# Fitting a minibinder to a mixed hydrophobic and charged surface

A site that mixes hydrophobic side chains with charged groups and exposed backbone poses a chemical problem: a binder must cover the greasy parts without stripping water from polar groups that it cannot pair. Here an 82-residue helical minibinder faces such a site on a peptidase A2 domain-containing protein from a Planctomycetota bacterium.

Target sequence: MGDIIQAFRVRSHGRGPGLQLRLYFDSGTWRTFVKESVAARLGPLMELPEPLVFGGLGNGRFESHTAVAFKIRILEIWCEEIGYVVADHVLEDRYDILIGHGFMQGYDIRLRPKRHTILADRSALKMPSRVR

Starting binder: DDLDDLDDDELFRALRRALRATDDFSPEVLVAYFWADAFLGGDEVQEERLRRKYGEAEFQRKRREHRRKVKAMVRKLRRRAR

The predicted pose of the binder on its target:
Amino acid sequence: MGDIIQAFRVRSHGRGPGLQLRLYFDSGTWRTFVKESVAARLGPLMELPEPLVFGGLGNGRFESHTAVAFKIRILEIWCEEIGYVVADHVLEDRYDILIGHGFMQGYDIRLRPKRHTILADRSALKMPSRVR
Amino acid sequence: DDLDDLDDDELFRALRRALRATDDFSPEVLVAYFWADAFLGGDEVQEERLRRKYGEAEFQRKRREHRRKVKAMVRKLRRRAR
Repeated sequence: MGDIIQAFRVRSHGRGPGLQLRLYFDSGTWRTFVKESVAARLGPLMELPEPLVFGGLGNGRFESHTAVAFKIRILEIWCEEIGYVVADHVLEDRYDILIGHGFMQGYDIRLRPKRHTILADRSALKMPSRVR
Repeated sequence: DDLDDLDDDELFRALRRALRATDDFSPEVLVAYFWADAFLGGDEVQEERLRRKYGEAEFQRKRREHRRKVKAMVRKLRRRAR
């Protein structure tokens, strides 16, 4: 199985050293999802103005009522993400946050399934300031 | 400008890029982002739910409203990023 689960420092939008969390990089979804128990440690949470309901793999549906903004430290660069908070059971025990391909495309992060790692470039991680 | 030619998905992605480029995670920007995801995010389950909740006419009105708000926010964030 070529799943990519790696630990990174994650923090709220403020400053600080952050928490070491396990991230699952999943090209099968564009959105990022955070377990409710994990989001409580990241806070503050924002109430969604419109609850979101998603279709899931395996025929399930799940919903989110809150979101959290946070940063992920990759190659010494703090990268921005917004995650929708879901009940812990919606996600697997092996990870704390599911990272969607929207984040990876935003920072030009590629997956190396055969090596079980991500591939990132410091200059690409710094280039989100190039809004066109 | 280029924003008027974008479909819902492209417009929402433009908002995400602008947000990342400015590091602006203020409540105003985030609320706009969450409304945009609800109406422009493209999830069939979500769209079906919203169409049922609001009816087709009101759903389309809200979709157009949030498209306009997203365009204004992207332009605002782009000016700040220059």

All structures and binding outcomes here are computational estimates, and none has been measured. Each substitution is made in the binder, on the best design so far.

## 1. p.Arg20His

In helix 1, binder Arg20 forms a salt bridge with target Glu81, hydrogen-bonds to the Glu80 backbone and touches Tyr107. How would p.Arg20His fare against the starting design?

Prediction: Likely on par, so the starting design stays. Histidine keeps only the backbone bond. New contacts nearby, including binder Leu19 with target Ile82, may offset the losses.

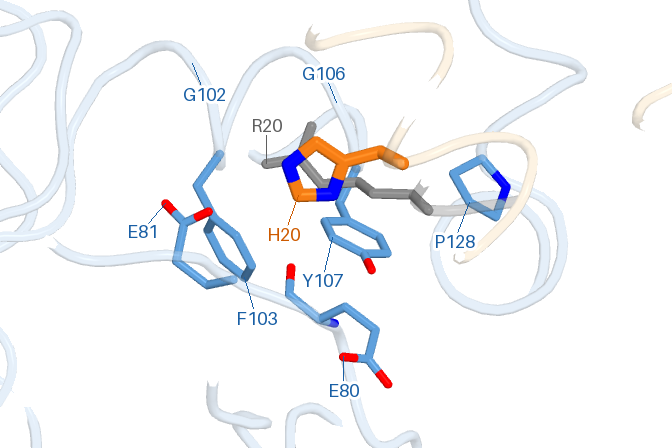
The p.Arg20His site, with the old side chain gray, the new one orange, and target residues including Glu80, Glu81 and Tyr107 blue. These views use one predicted model apiece and draw its polar contacts as dashes; the description keeps to bonds found in a majority of the models.

## 2. p.Asp23Leu

Binder loop residue Asp23 lies near another negative charge, target Glu80. Is p.Asp23Leu deleterious to binding?

Prediction: Yes, it is modelled as deleterious and is dropped. Leucine removes the like-charge pairing and rests against Glu80, but a hydrocarbon is probably a poor neighbor for a carboxylate that prefers water.

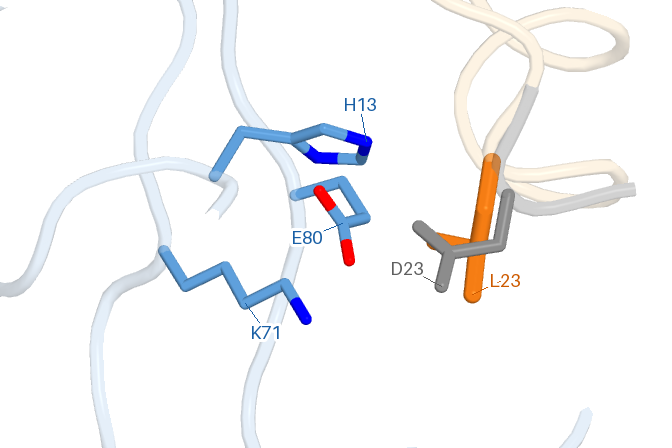
Binder p.Asp23Leu beside target His13, Lys71 and Glu80.

## 3. p.Leu50His

Binder Leu50, in helix 3, leans against target Glu50. What does p.Leu50His do to the strength of the complex?

Prediction: It is expected to weaken it, so leucine stays. Histidine hydrogen-bonds to Glu50, but binder Phe34 loses target Met46, Ala67 and Ile82. In this design, that lost packing may outweigh the new bond.

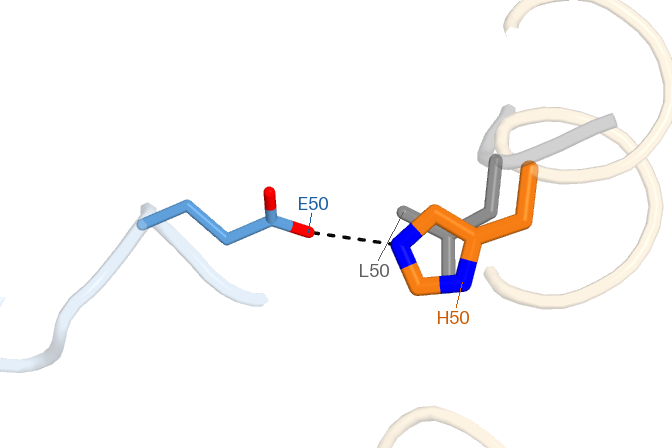
Binder p.Leu50His beside target Glu50.

## 4. p.Val45Ile

Binder Val45, in helix 3, touches target Val53 and Arg61. Is p.Val45Ile at least as good as the best design so far?

Prediction: Yes, it matches it in predicted binding, without replacing it. Isoleucine keeps Val53 and loses Arg61, and its extra carbon appears to add nothing useful.

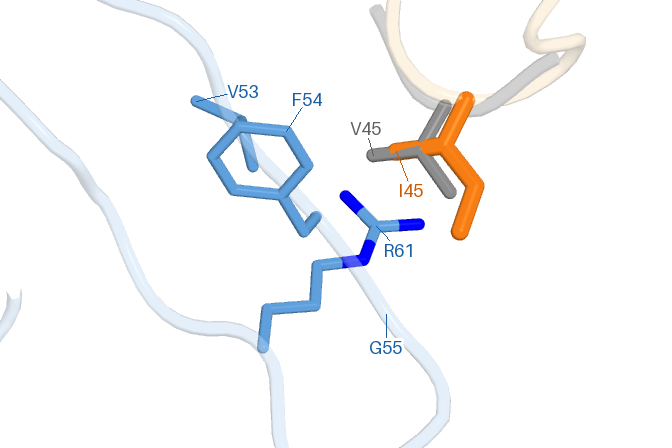
Binder p.Val45Ile near target Val53, Phe54, Gly55 and Arg61.

## 5. p.Trp35Ala

In helix 2, binder Trp35 lies against target Pro49 and Glu50. Is the effect of p.Trp35Ala on affinity positive, negative or null?

Prediction: Null, as computed, and tryptophan stays. Alanine still reaches Pro49, while binder Phe39 picks up contact with target Glu50, which may explain why the large ring is dispensable.

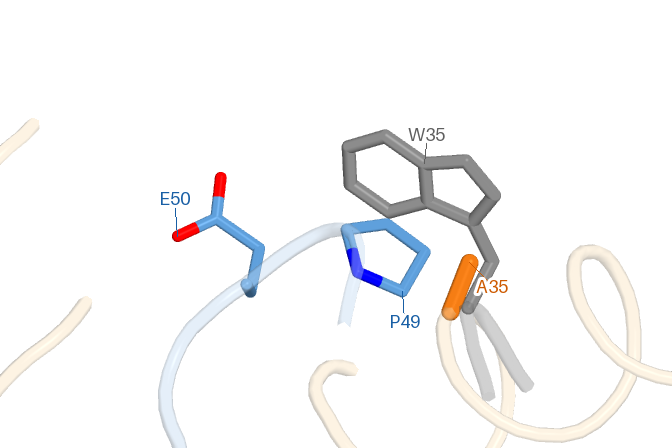
Binder p.Trp35Ala next to target Pro49 and Glu50.

## 6. p.Arg17Asp

Binder Arg17, in helix 1, only grazes target Val131. If p.Arg17Asp were made, would binding suffer?

Prediction: No, it is expected to hold steady, and the design stays unchanged. Aspartate is just as peripheral, so the charge reversal probably goes unfelt by the target.

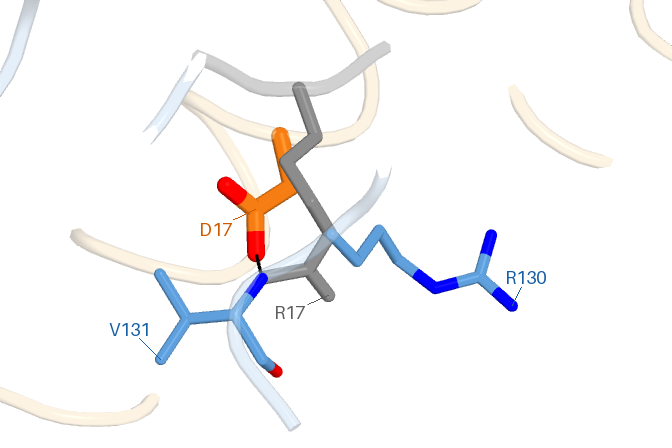
Binder p.Arg17Asp with target Arg130 and Val131.

## 7. p.Arg16Lys

Binder Arg16, in helix 1, rests on target Trp30. How would a binder carrying p.Arg16Lys compare with the best design so far?

Prediction: Likely better, and the substitution is carried forward. Lysine keeps Trp30 and adds a salt bridge to target Glu81. Its flexible chain and compact charged tip seem suited to serving both partners. Elsewhere, binder Arg13 gains contact with Trp30, and the binder's Gly41 backbone bonds to target Arg31.

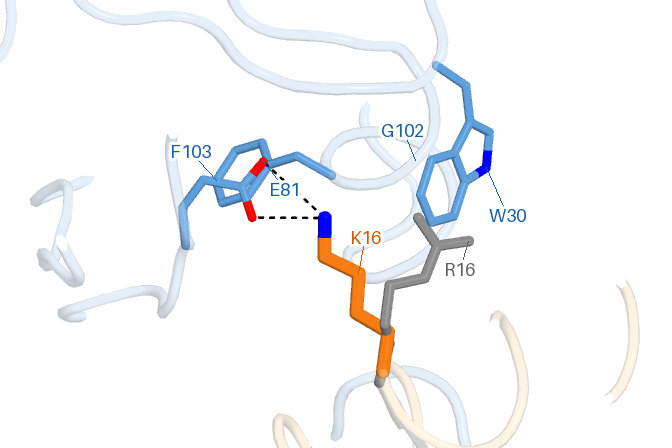
Binder p.Arg16Lys among target Trp30, Glu81, Gly102 and Phe103.

## 8. p.Arg78Glu

Binder Arg78, in helix 4, has no lasting target contact in the Lys16 design. Is p.Arg78Glu deleterious?

Prediction: No, it is computed to be neutral and is not adopted. Glutamate touches target Val131, apparently too marginal a contact to matter.

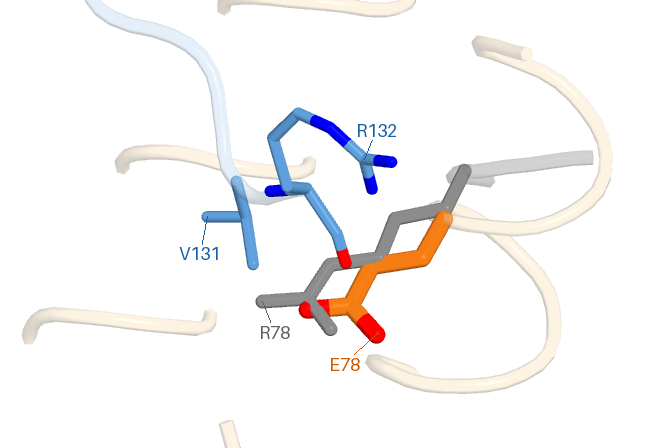
Binder p.Arg78Glu near target Val131 and Arg132.

## 9. p.Gln46Glu

In helix 3, binder Gln46 touches target Leu52 and hydrogen-bonds to the Val53 backbone. What does p.Gln46Glu do to the complex?

Prediction: It greatly weakens the modelled complex and is discarded. Glutamate keeps Leu52 but loses the bond. An amide can donate a hydrogen bond whereas a carboxylate cannot, so the change probably leaves an unpaired charge against the target strand.

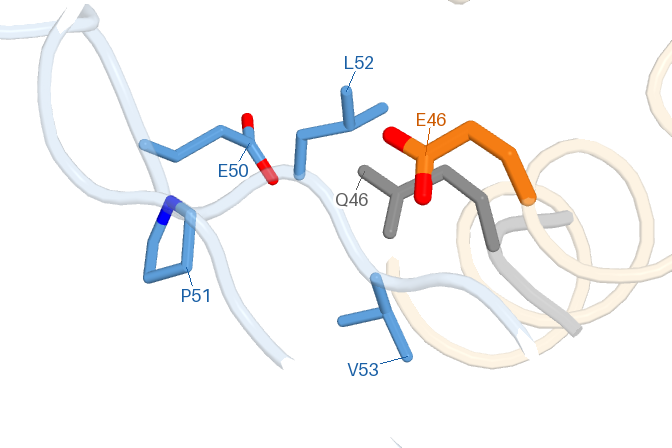
Binder p.Gln46Glu alongside target Glu50, Pro51, Leu52 and Val53.

## 10. p.Asp37Arg

Binder Asp37, in helix 2, forms a salt bridge with target Arg31 and a hydrogen bond with Tyr84. Does p.Asp37Arg clear the bar set by the best design so far?

Prediction: No, predicted binding falls far short, and aspartate stays. The variant cannot be placed reliably on the target, so its contacts are unknown. A longer, positive side chain would plausibly repel Arg31 and crowd Tyr84.

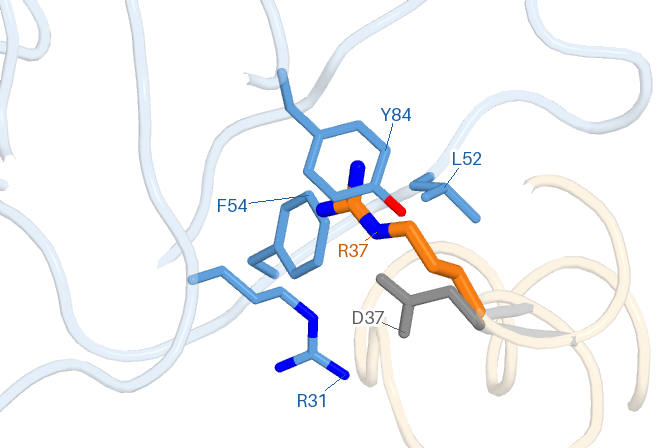
The p.Asp37Arg variant laid onto the earlier design's pose, with target Arg31, Leu52, Phe54 and Tyr84.

## 11. p.Gly41Asp

Binder loop residue Gly41 hydrogen-bonds through its backbone to target Arg31. Is the effect of p.Gly41Asp on affinity positive, negative or null?

Prediction: Strongly negative in the model, so glycine stays. A salt bridge to Arg31 replaces the backbone bond, and binder Asp43 loses target Phe54. The loop may need a shape that glycine adopts more easily.

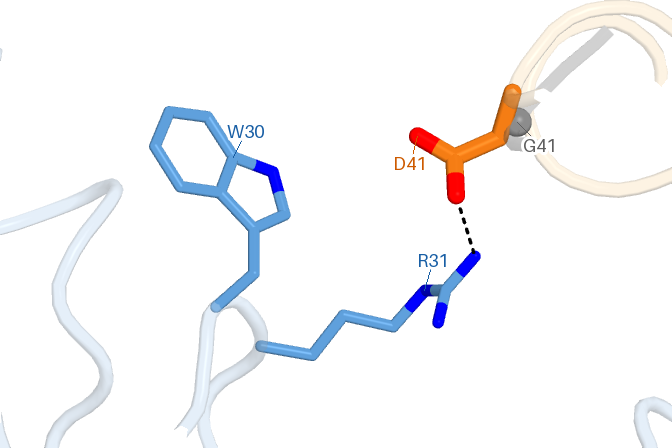
Binder p.Gly41Asp beside target Trp30 and Arg31.

## 12. p.Tyr33Phe

Binder Tyr33, in helix 2, contacts target Ile82. Would binding suffer with p.Tyr33Phe?

Prediction: Yes, it is expected to suffer badly, and tyrosine stays. Phenylalanine touches target Ile82 and Tyr84, but binder Lys16 loses its salt bridge and binder Phe12 leaves target Trp30. Removing the hydroxyl may unsettle helix 1 indirectly, though the local contacts do not show how.

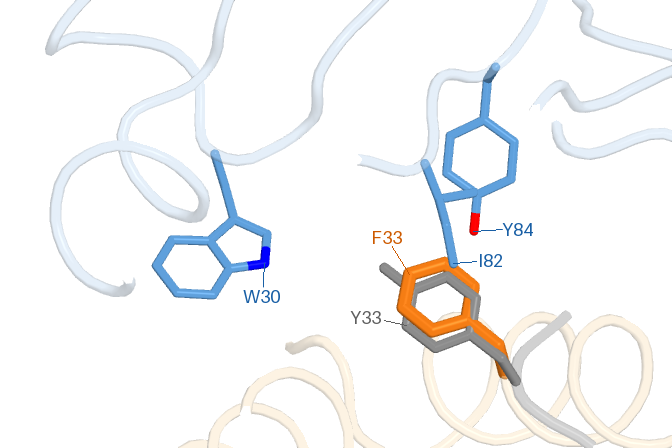
Binder p.Tyr33Phe among target Trp30, Ile82 and Tyr84.

## 13. p.Leu50Phe

Binder Leu50 still meets target Glu50 from helix 3. How would p.Leu50Phe fare relative to the best design so far?

Prediction: Likely worse, and it is set aside. The ring keeps the Glu50 contact, but binder Phe34 loses target Met46 and the salt bridge from binder Lys16 disappears. Added bulk may alter how the helices settle.

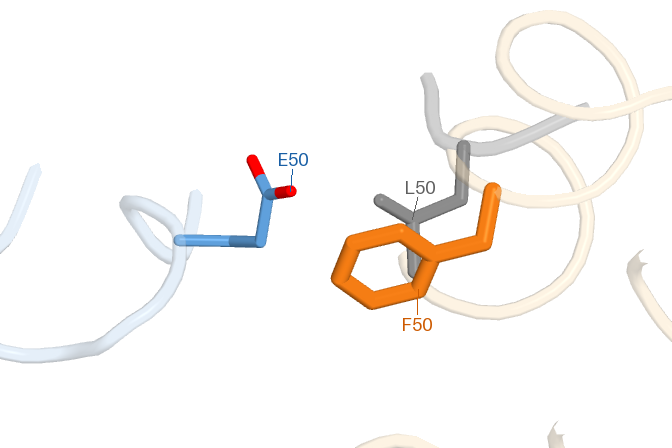
Binder p.Leu50Phe next to target Glu50.

## 14. p.Ala38Arg

In helix 2, binder Ala38 sits against target Glu50. Is p.Ala38Arg deleterious to binding?

Prediction: Yes, computed binding declines, so alanine stays. Arginine forms a salt bridge with Glu50 and touches target Leu52, but the binder shifts, losing its Lys16 contact with target Trp30 and its Gly41 bond to target Arg31. There is probably too little room for so long a side chain.

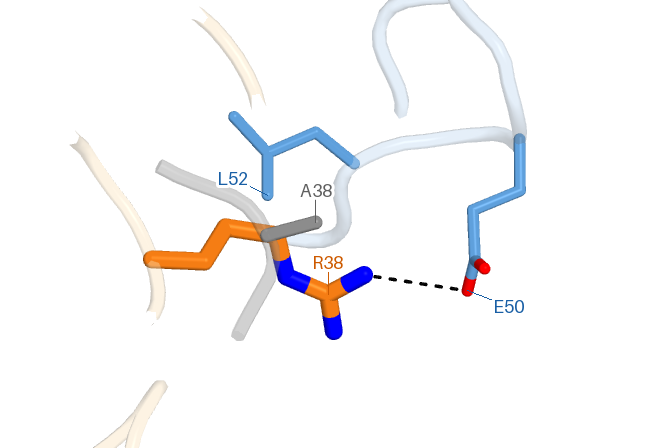
Binder p.Ala38Arg near target Glu50 and Leu52.

## 15. p.Arg20His

In the Lys16 design, binder Arg20 touches target Tyr107 and Pro128 and no longer pairs with Glu81. What does p.Arg20His now do to the strength of the complex?

Prediction: It is expected to strengthen it, and is carried forward with Lys16. Histidine nestles against target Gly106 and Tyr107, and binder Asp43 gains a bond to the target's Gly55 backbone. The same substitution is neutral in variant 1. With Lys16 serving Glu81, a compact ring can perhaps fit here without costing a salt bridge.

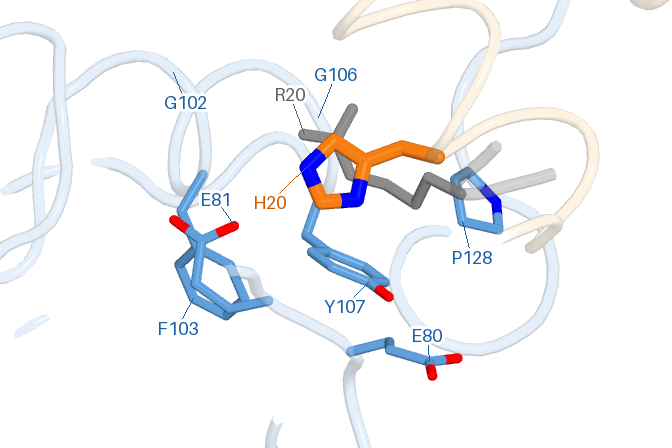
Binder p.Arg20His with target Glu81, Gly106, Tyr107 and Pro128.

## 16. p.Phe34Tyr

Binder Phe34, in helix 2, is surrounded by target Met46, Leu48, Pro49, Ala67, Ile82 and Tyr84. Does p.Phe34Tyr at least match the best design so far?

Prediction: No, it falls far short in modelled binding and is dropped. Tyrosine bonds to the target's Glu50 backbone and reaches Leu52, giving up Met46, Ala67, Ile82 and Tyr84. The hydroxyl probably draws the ring out of its hydrophobic pocket toward a polar partner.

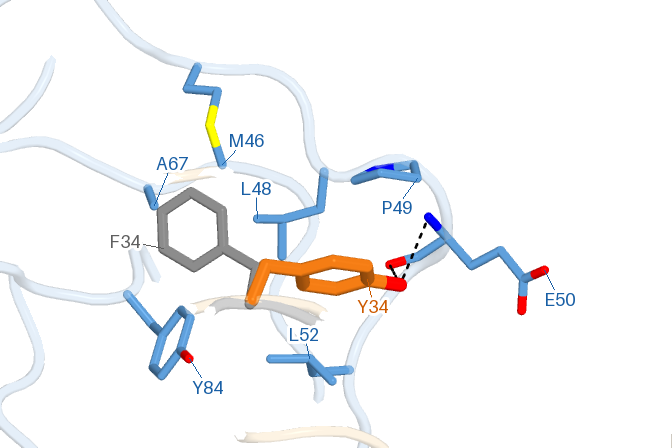
Binder p.Phe34Tyr among target Met46, Leu48, Pro49, Glu50, Leu52, Ala67 and Tyr84.

## 17. p.Tyr33Phe

With His20 in place, binder Tyr33 only brushes target Trp30, Ile82 and Tyr84. Is the effect of p.Tyr33Phe now positive, negative or null?

Prediction: Strongly negative again for computed affinity, so tyrosine stays. Phenylalanine settles against Ile82, while binder Ala38 and Leu50 lose target Glu50. These changes do not readily explain so large a penalty.

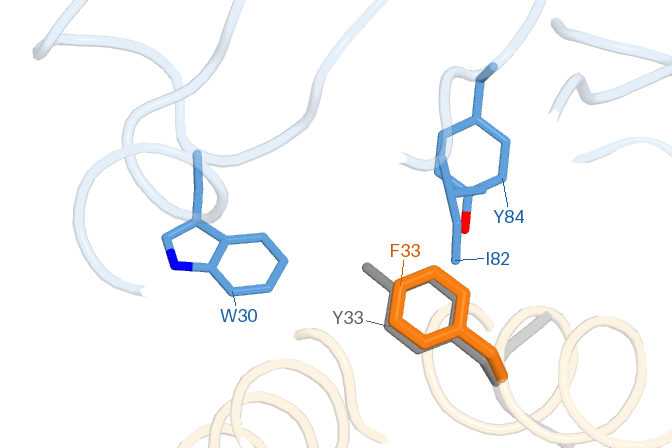
Binder p.Tyr33Phe near target Trp30, Ile82 and Tyr84.

## 18. p.Leu50His

Binder Leu50 also adjoins target Glu50 in the design with Lys16 and His20. If p.Leu50His were made here, would binding suffer?

Prediction: No, it is expected to hold steady, though leucine is retained. Histidine again hydrogen-bonds to Glu50. Unlike in variant 3, binder Phe34 appears to keep its pocket, which may account for the milder result.

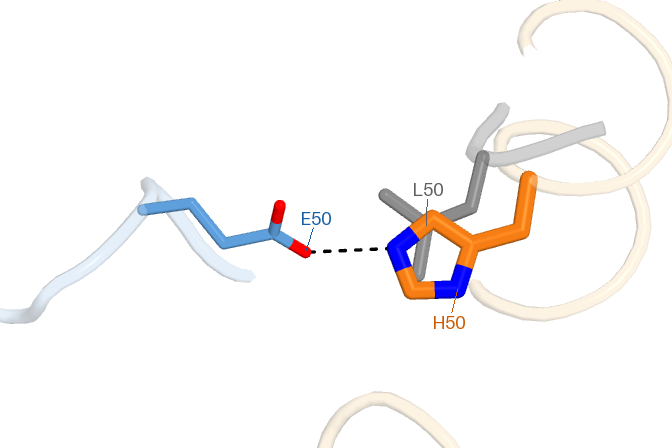
Binder p.Leu50His alongside target Glu50.

## 19. p.Phe34Ile

Binder Phe34 still fills the pocket formed by target Met46, Leu48, Pro49, Ala67, Ile82 and Tyr84. How would p.Phe34Ile compare with the best design so far?

Prediction: Likely far worse, so phenylalanine stays. Isoleucine reaches only Met46, Leu48 and Pro49. Although hydrophobic, the shorter, branched side chain seems unable to span the pocket.

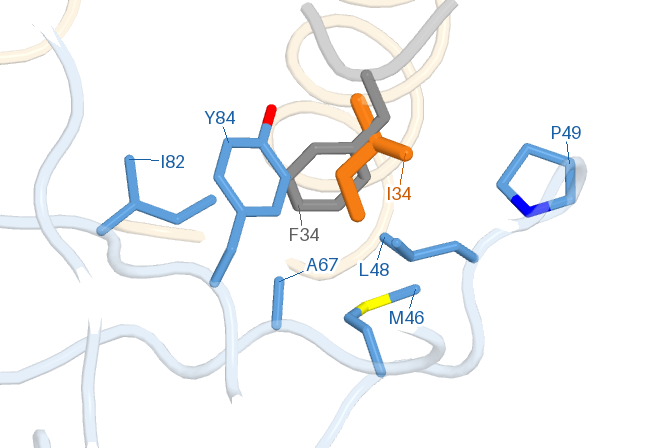
Binder p.Phe34Ile among target Met46, Leu48, Pro49, Ala67, Ile82 and Tyr84.

## What the predictions favor

The best design overall carries p.Arg16Lys + p.Arg20His. It is predicted to bind far better than the starting design, with a confidently modelled interface.

Final binder: DDLDDLDDDELFRALKRALHATDDFSPEVLVAYFWADAFLGGDEVQEERLRRKYGEAEFQRKRREHRRKVKAMVRKLRRRAR

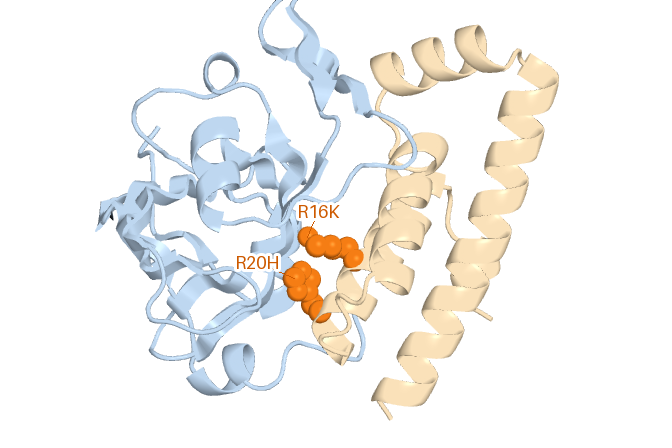
The whole final complex, with the target pale blue, the binder pale orange and the side chains changed by p.Arg16Lys + p.Arg20His as orange spheres.

In binder helix 2, the predictions favor a nonpolar aromatic ring, Phe34, in the hydrophobic pocket, an acidic Asp37 facing target Arg31 and Tyr84, and a small Ala38. They also favor binder Tyr33 with its hydroxyl, for reasons that remain unclear. Further along the binder, Gly41 suits the loop and the neutral amide of Gln46 suits the target's exposed backbone. In helix 1, they favor Lys16 between target Trp30 and Glu81 and, alongside it, a compact His20 against target Gly106 and Tyr107.

Binder positions 17, 35, 45 and 78 tolerate the substitutions tried, while nothing tried improves on Leu50. The predictions argue against leucine beside target Glu80, a hydroxyl or a shorter side chain in the pocket, and charged replacements at binder positions 38, 41 and 46. Even a new salt bridge can accompany weaker predicted binding when the surrounding packing and backbone hydrogen bonds are lost.